# Tuning a nanobody against L-dopachrome isomerase

The target was a bacterial L-dopachrome isomerase.

Target sequence: MPYLKLNTNTPITDEKSSPLLAEMSQLMAKETGKSERYVMVELASGKPMLFGGSDKPLAYLECKSIGLSGAQARSLSTSLSRLLEKELSIPPDRVYIEFSNCPAELWGWNGSTFG

Starting nanobody, numbered sequentially along the chain: EVQLVESGGRLVRTGGSLRLSCAASGYISKFADMGWFRQAPGKEREVVAAIDGPLGDTWYADSVKGRFTISRDNAKNTVYLQMNSLKPEDTAVYYCARTREFQGLSTLPSSYDYWGQGTQVTVSS

Co-folded model of the target and the binder:
Amino acid sequence: MPYLKLNTNTPITDEKSSPLLAEMSQLMAKETGKSERYVMVELASGKPMLFGGSDKPLAYLECKSIGLSGAQARSLSTSLSRLLEKELSIPPDRVYIEFSNCPAELWGWNGSTFG
Amino acid sequence: EVQLVESGGRLVRTGGSLRLSCAASGYISKFADMGWFRQAPGKEREVVAAIDGPLGDTWYADSVKGRFTISRDNAKNTVYLQMNSLKPEDTAVYYCARTREFQGLSTLPSSYDYWGQGTQVTVSS
């Protein structure tokens, strides 16, 4: 039920995608203190994107979880930006992250909700 | 309102076994996570074991793996901690806790909304 999507104009090969997805998933579990069994991660690379009118490397992330706190969002903003700089050479000042705290009753799973 | 009541803490010898129980009253989501935490004198409260609602999946601290087992009886609204091969290092006040809503098998004390009063476990050498 933590969900993380990375959108970037940076091209990412299939060979690099699998380890990056694994690292994103582990980071989400660690930072939220939730079982990785409930973590979903998604990568969309090589997209046409602009930020500030520039197509230099950039990223937009959607980060959603049941019970996501402001403290967790601040920590994730730091750790996700570091991950992207390290793995994709994307500058932190060209990364937007949208965080969403979702109620359990609005999170569907297995034909029902968690609420 | 939700109330959690632990029972079963007592003095046992090293190598002994003990089973803790935690009975809940009031409404609690069937998806809520349940956990056992402990706090030794002068130390921070730490997670020992957790179990989730949807799958019954379990998590254990490395210090207790293979010795402790968390389980639940949904009909009795009760969670248990079976503690085997006890060591003096297991001496602590043990607390049961539950989240208000599903938190994905949380190991963070800050995720837990309801706490019991605690039960003392003392393991003598």

Every structure and binding outcome described here came from a predictive model, not from an experiment.

## CDR3 and its neighbours in CDR2

The first variant, F102->Y + S106->P, underperformed the starting design in silico. In the binder's CDR3, F102 had nestled against target residues M1, Y38 and F114, while S106 only grazed the target's G33. Tyrosine adds a hydroxyl that may suit this largely nonpolar patch poorly, and proline restricts the backbone. The variant could not be placed reliably on the target, so neither idea could be checked.

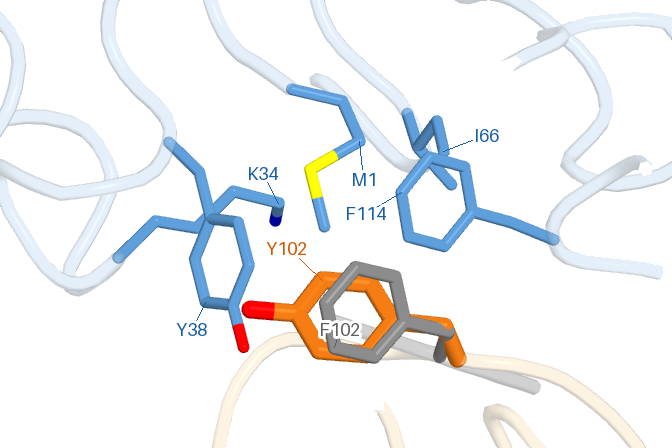
F102->Y with the old side chain in gray, the new one in orange, and target residues including M1, Y38 and F114 in blue. Only one of the repeated predictions is pictured each time, with dashes for its possible hydrogen bonds; the text goes by what most predictions agree on, which may be fewer bonds.

Q103->L + L105->G was also a poorer predicted binder than the start. The binder's Q103 had hydrogen-bonded to target K34 through both backbone and side chain, and its L105 had rested on target S35. Leucine cannot make the side-chain bond, and glycine has no side chain to pack, which may explain why no dependable complex emerged.

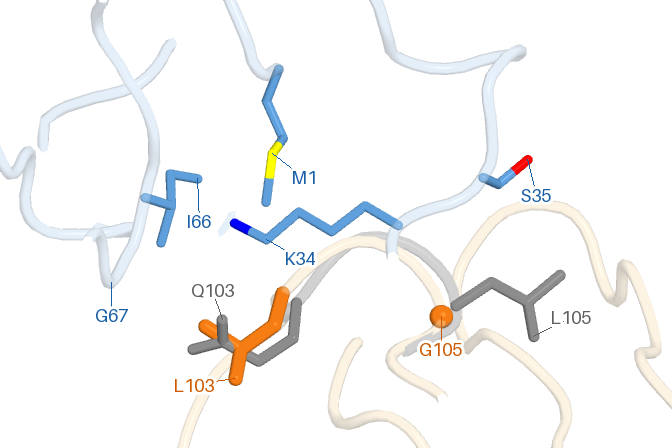
Q103->L + L105->G beside target residues K34, S35 and I66.

With F102->V + L108->T, predicted binding again fell below that of the start. Valine is much smaller than the ring that had reached target M1, Y38 and F114, and threonine is shorter and more polar than the CDR3 leucine that had covered target G33. Lost packing was a plausible cause, although the new arrangement was uncertain.

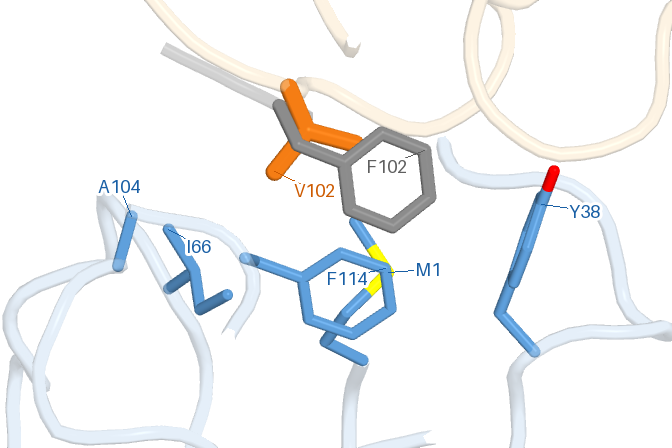
F102->V among target residues M1, Y38 and F114.

D52->V + Q103->W underperformed the starting design as well. D52, in the binder's CDR2, had lain against target Y38 and hydrogen-bonded to it, a bond that valine's side chain cannot form. Tryptophan put a bulky ring where glutamine had bonded to target K34. The model settled on no clear binding mode, and either mutation could have been responsible.

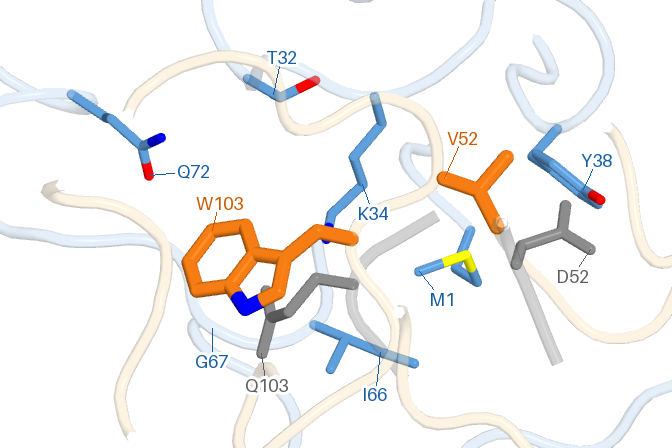
D52->V + Q103->W near target residues K34 and Y38.

Combining L55->E + L108->N gave a poorer predicted binder than the start. The CDR2 residue L55 had fitted against target R37, Y38 and W109, and the binder's L108 against target G33. Both leucines became polar, and the variant's position was left in doubt. Glutamate might pair with the target's arginine, but burying a charge beside aromatic rings can be costly.

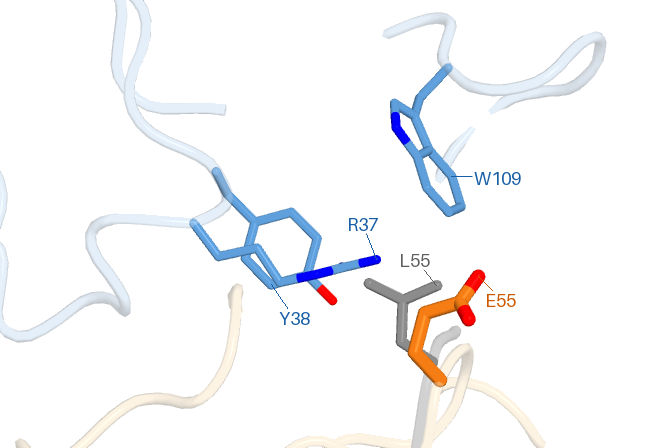
L55->E beside target residues R37, Y38 and W109.

The starting design also outperformed G104->P + L108->I in silico. The binder's G104 had formed a main-chain hydrogen bond with the backbone of target S35. Proline lacks an amide hydrogen and cannot adopt many of glycine's conformations, so it seemed a likelier culprit than the conservative isoleucine. There was no trustworthy structure to confirm this.

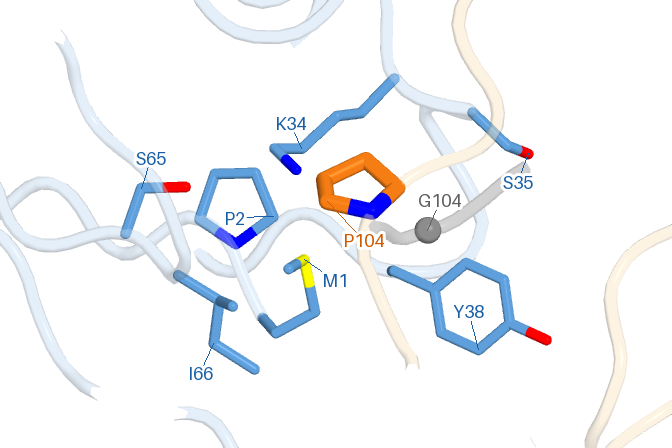
G104->P, laid onto the earlier design's pose, near target residues K34, S35 and Y38.

## Around the target's R37 and F114

D57->K + F102->Y underperformed in silico, leaving the start as the running best. The CDR2 residue D57 had formed a salt bridge with target R37, and lysine would set one positive charge against another. The tyrosine also altered the ring that met target M1, Y38 and F114. The complex was poorly defined, and the two effects could not be separated.

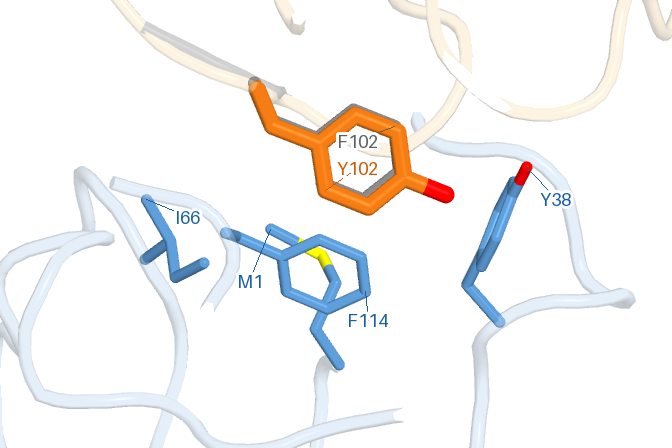
F102->Y, superimposed on the earlier design's pose, with target residues M1, Y38, I66 and F114.

F31->M + D57->E outperformed the start by a wide margin in silico and became the running best. In CDR1, methionine lay against target F114 as phenylalanine had, while glutamate kept both the packing and the salt bridge with target R37. The more flexible side chains may have fitted more comfortably, but these unchanged contacts did not explain so large a gain.

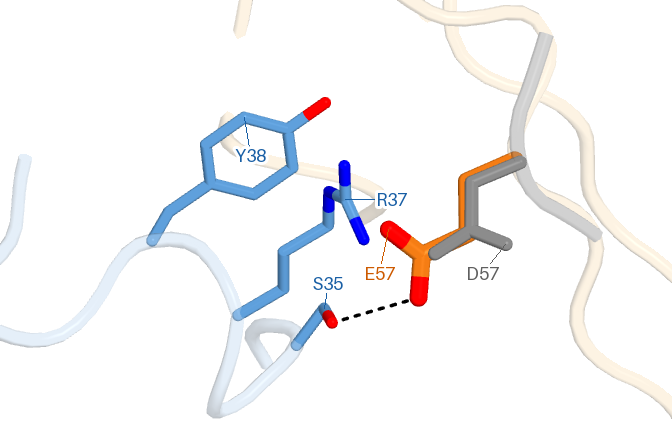
D57->E beside target residues S35, R37 and Y38.

## Side-chain and backbone contacts in CDR2 and CDR3

Built on that design, D52->V + E101->M was a far poorer predicted binder. Valine again removed the group that hydrogen-bonded to target Y38. In CDR3, E101 had leaned on target A104, and methionine offered similar length without the charge. No reliable fit was found, so it was unclear how much each lost carboxylate mattered.

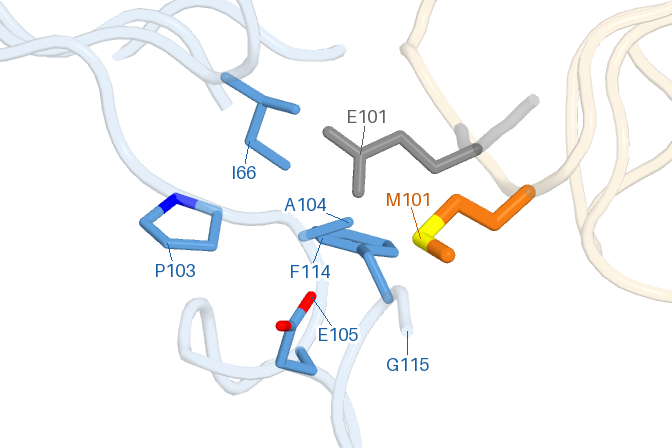
E101->M near target residues I66, P103 and A104.

G104->Y + L105->W fell far short of the running best in silico. Both binder positions had engaged target S35, the glycine through its backbone and the leucine through packing. Adjacent large aromatics probably crowded a stretch that ran close to the target, though the model offered no firm geometry for them.

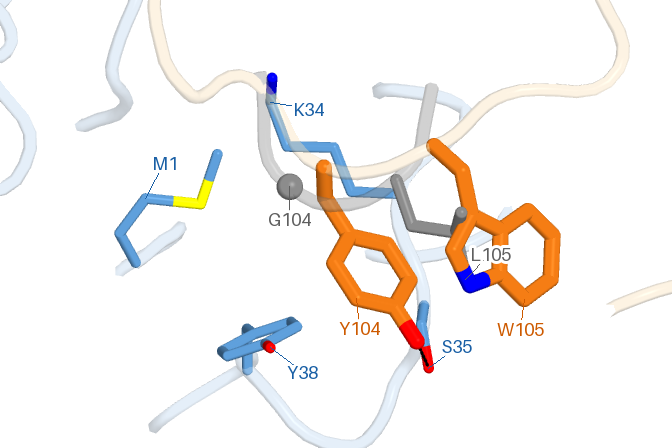
G104->Y + L105->W with target residues M1, K34, S35 and Y38.

In CDR2, P54->Y + E57->W heavily underperformed the running best. The compact proline had sat against target W109 and F114, and the glutamate had paired with target R37. The variant added bulk at both sites while giving up a backbone constraint and a negative charge. Any of these might account for the lack of a convincing predicted complex.

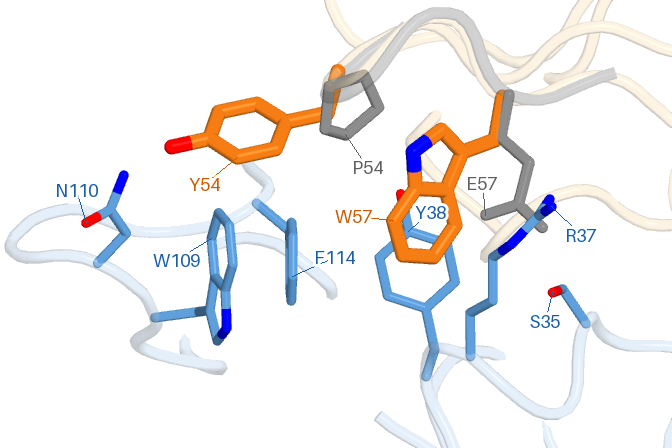
P54->Y + E57->W near target residues R37, W109 and F114.

Predicted binding also dropped sharply from the running best with E101->L + T107->S. The binder's E101 had touched target A104, and its T107 had hydrogen-bonded to the backbone of target G33 through both main chain and side chain. Serine could in principle keep those bonds, which cast some suspicion on the leucine, but threonine's branching may also have shaped the loop. The new contacts were too uncertain to tell.

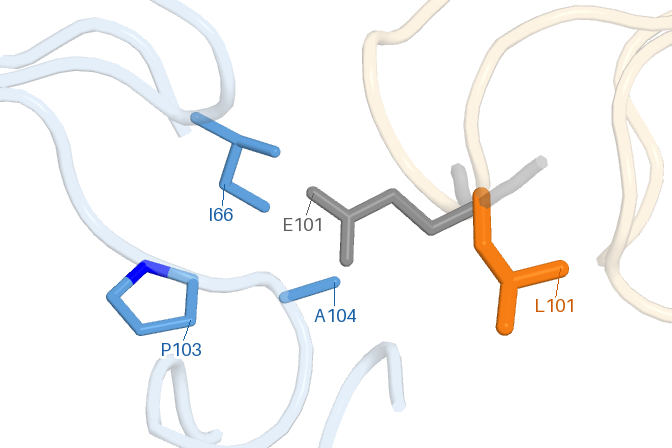
E101->L, laid onto the earlier design's pose, beside target residues I66, P103 and A104.

## The target's C-terminus, its 31–33 stretch and Y38

M31->N + L108->F was a better predicted binder and took over as the running best. The CDR1 asparagine still lay against target F114 and added hydrogen bonds to the backbone of F114 and G115, which methionine's side chain could not offer. In CDR3, phenylalanine spread across target E31, T32 and G33, where leucine had reached only G33. A flat ring suits the exposed surface around a glycine, but either mutation or both could have supplied the gain.

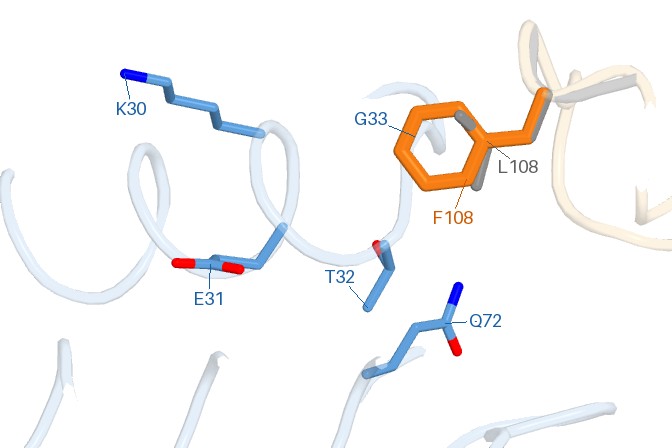
L108->F alongside target residues E31, T32 and G33.

Against this new running best, E57->Y + F102->Y underperformed severely in silico. Binder position 57 lost the charge needed for a salt bridge with target R37, and position 102 again carried a hydroxyl on the ring that had met target M1, Y38 and F114. Both were plausible liabilities, and the model could not seat the variant with any certainty.

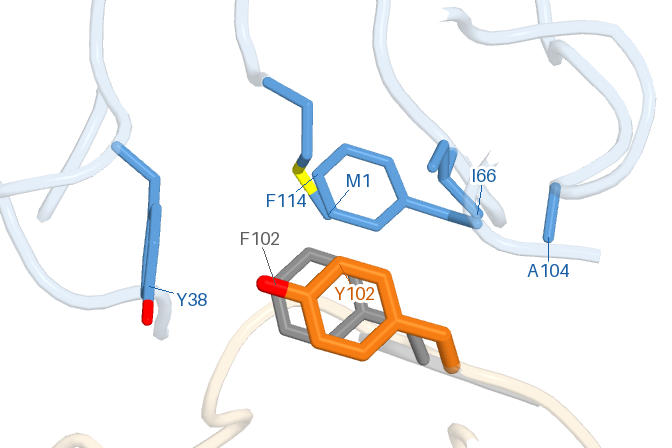
F102->Y among target residues M1, Y38, I66 and F114.

D52->V + L55->A was a much poorer predicted binder than the running best. Valine still touched target Y38 but made no hydrogen bond. Alanine merely brushed that tyrosine and no longer reached target R37 or W109. The binder's unchanged P54 also lost contact with target W109 and F114, suggesting that these CDR2 residues helped hold one another in place.

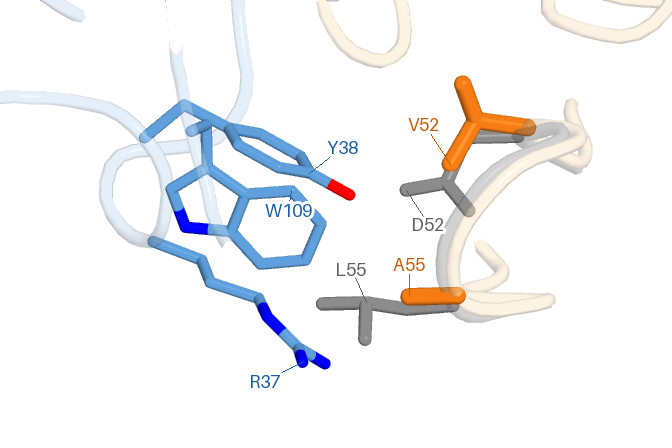
D52->V + L55->A beside target residues R37, Y38 and W109.

E57->D + S106->Q outperformed the running best in silico, and both mutations were carried forward. Aspartate kept the packing and salt bridge with target R37. Where serine had only skimmed target G33, the longer glutamine hydrogen-bonded to the backbone of target T32, and the binder's E101 picked up contact with target I66. The new bond was an appealing explanation, although the shorter acid may have contributed too.

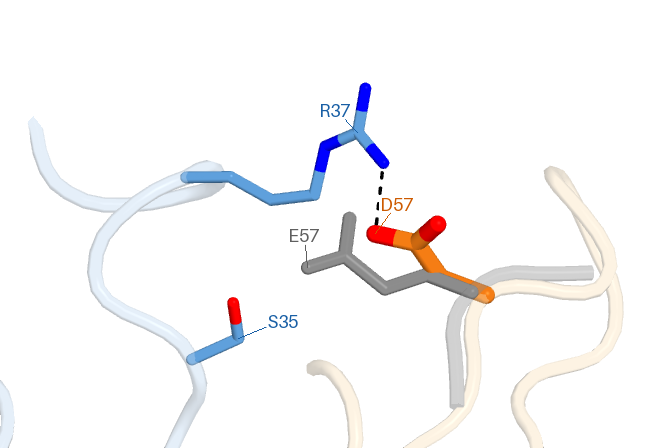
E57->D next to target residues S35 and R37.

F102->Y + G104->R lagged far behind that design in predicted binding. Besides modifying the ring that met target M1, Y38 and F114, it put a long, charged side chain where glycine had bonded to the backbone of target S35. Crowding or backbone strain seemed likely, but the bound arrangement remained unresolved.

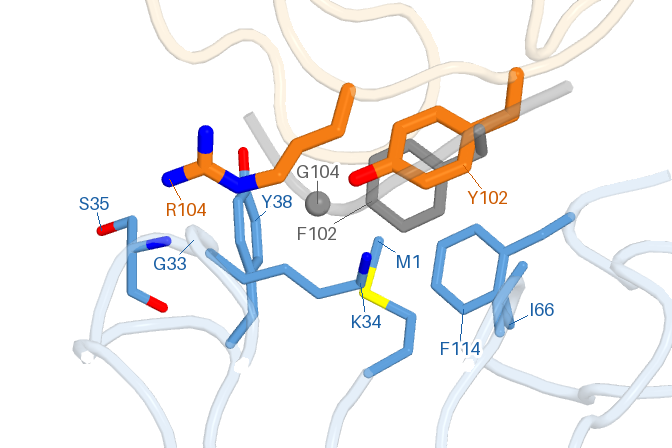
F102->Y + G104->R near target residues M1, S35, Y38 and F114.

D52->S + F108->L underperformed the running best by a large margin in silico. Serine made no lasting contact with the target, and the binder's D57 took over hydrogen bonding to target Y38. Leucine kept target T32 and G33 but lost E31, while the binder's N31 stopped packing against target F114. The substitute hydrogen bond apparently could not make up for contact lost across the loops.

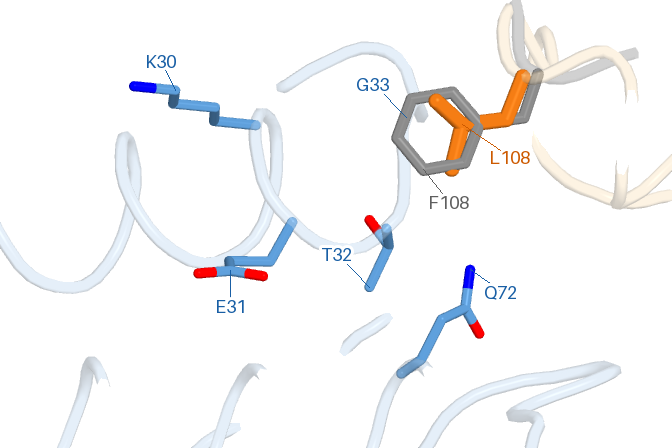
F108->L alongside target residues E31, T32 and G33.

## The interface as a whole

The best design overall was the variant made by E57->D + S106->Q, a far better predicted binder than the start, with a confidently modelled interface. Because position 57 had returned to aspartate, its net changes were F31->N + S106->Q + L108->F.

Final sequence: EVQLVESGGRLVRTGGSLRLSCAASGYISKNADMGWFRQAPGKEREVVAAIDGPLGDTWYADSVKGRFTISRDNAKNTVYLQMNSLKPEDTAVYYCARTREFQGLQTFPSSYDYWGQGTQVTVSS

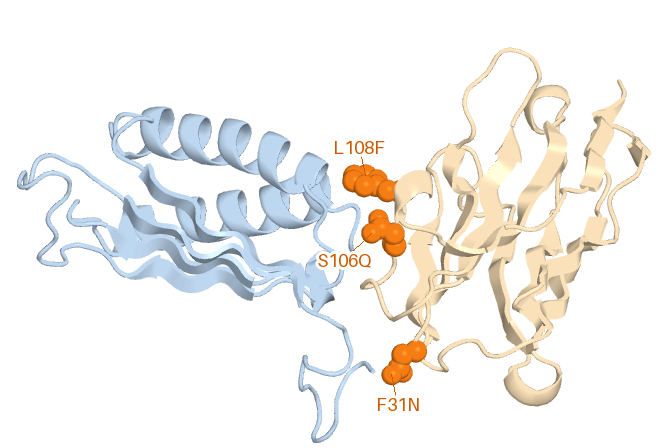
The final complex, with the target in pale blue, the binder in pale orange and the side chains that differ from the start as orange spheres.

The predictions favored a binder that met the target's Y38, W109 and F114 with well-fitted nonpolar side chains: proline at 54, leucine at 55 and phenylalanine at 102. Beside these, they favored aspartate at 52 to hydrogen-bond with target Y38, and either acid at 57 to pair with target R37.

Along CDR3, the preferred design kept E101 against target I66 and A104, and used Q103, G104, L105 and T107 to follow the target's G33–S35 loop, largely through backbone hydrogen bonds. The better predicted binders added amides that could reach the target's backbone, asparagine at 31 and glutamine at 106, and an aromatic ring at 108 over target E31–G33.

Mutations always came in pairs, so each single-position preference remained an inference. With that caution, the predictions argued against removing the binder's acids at 52, 57 or 101, replacing its glycine at 104, shrinking or charging its leucine at 55, or exchanging its phenylalanine at 102, even for tyrosine.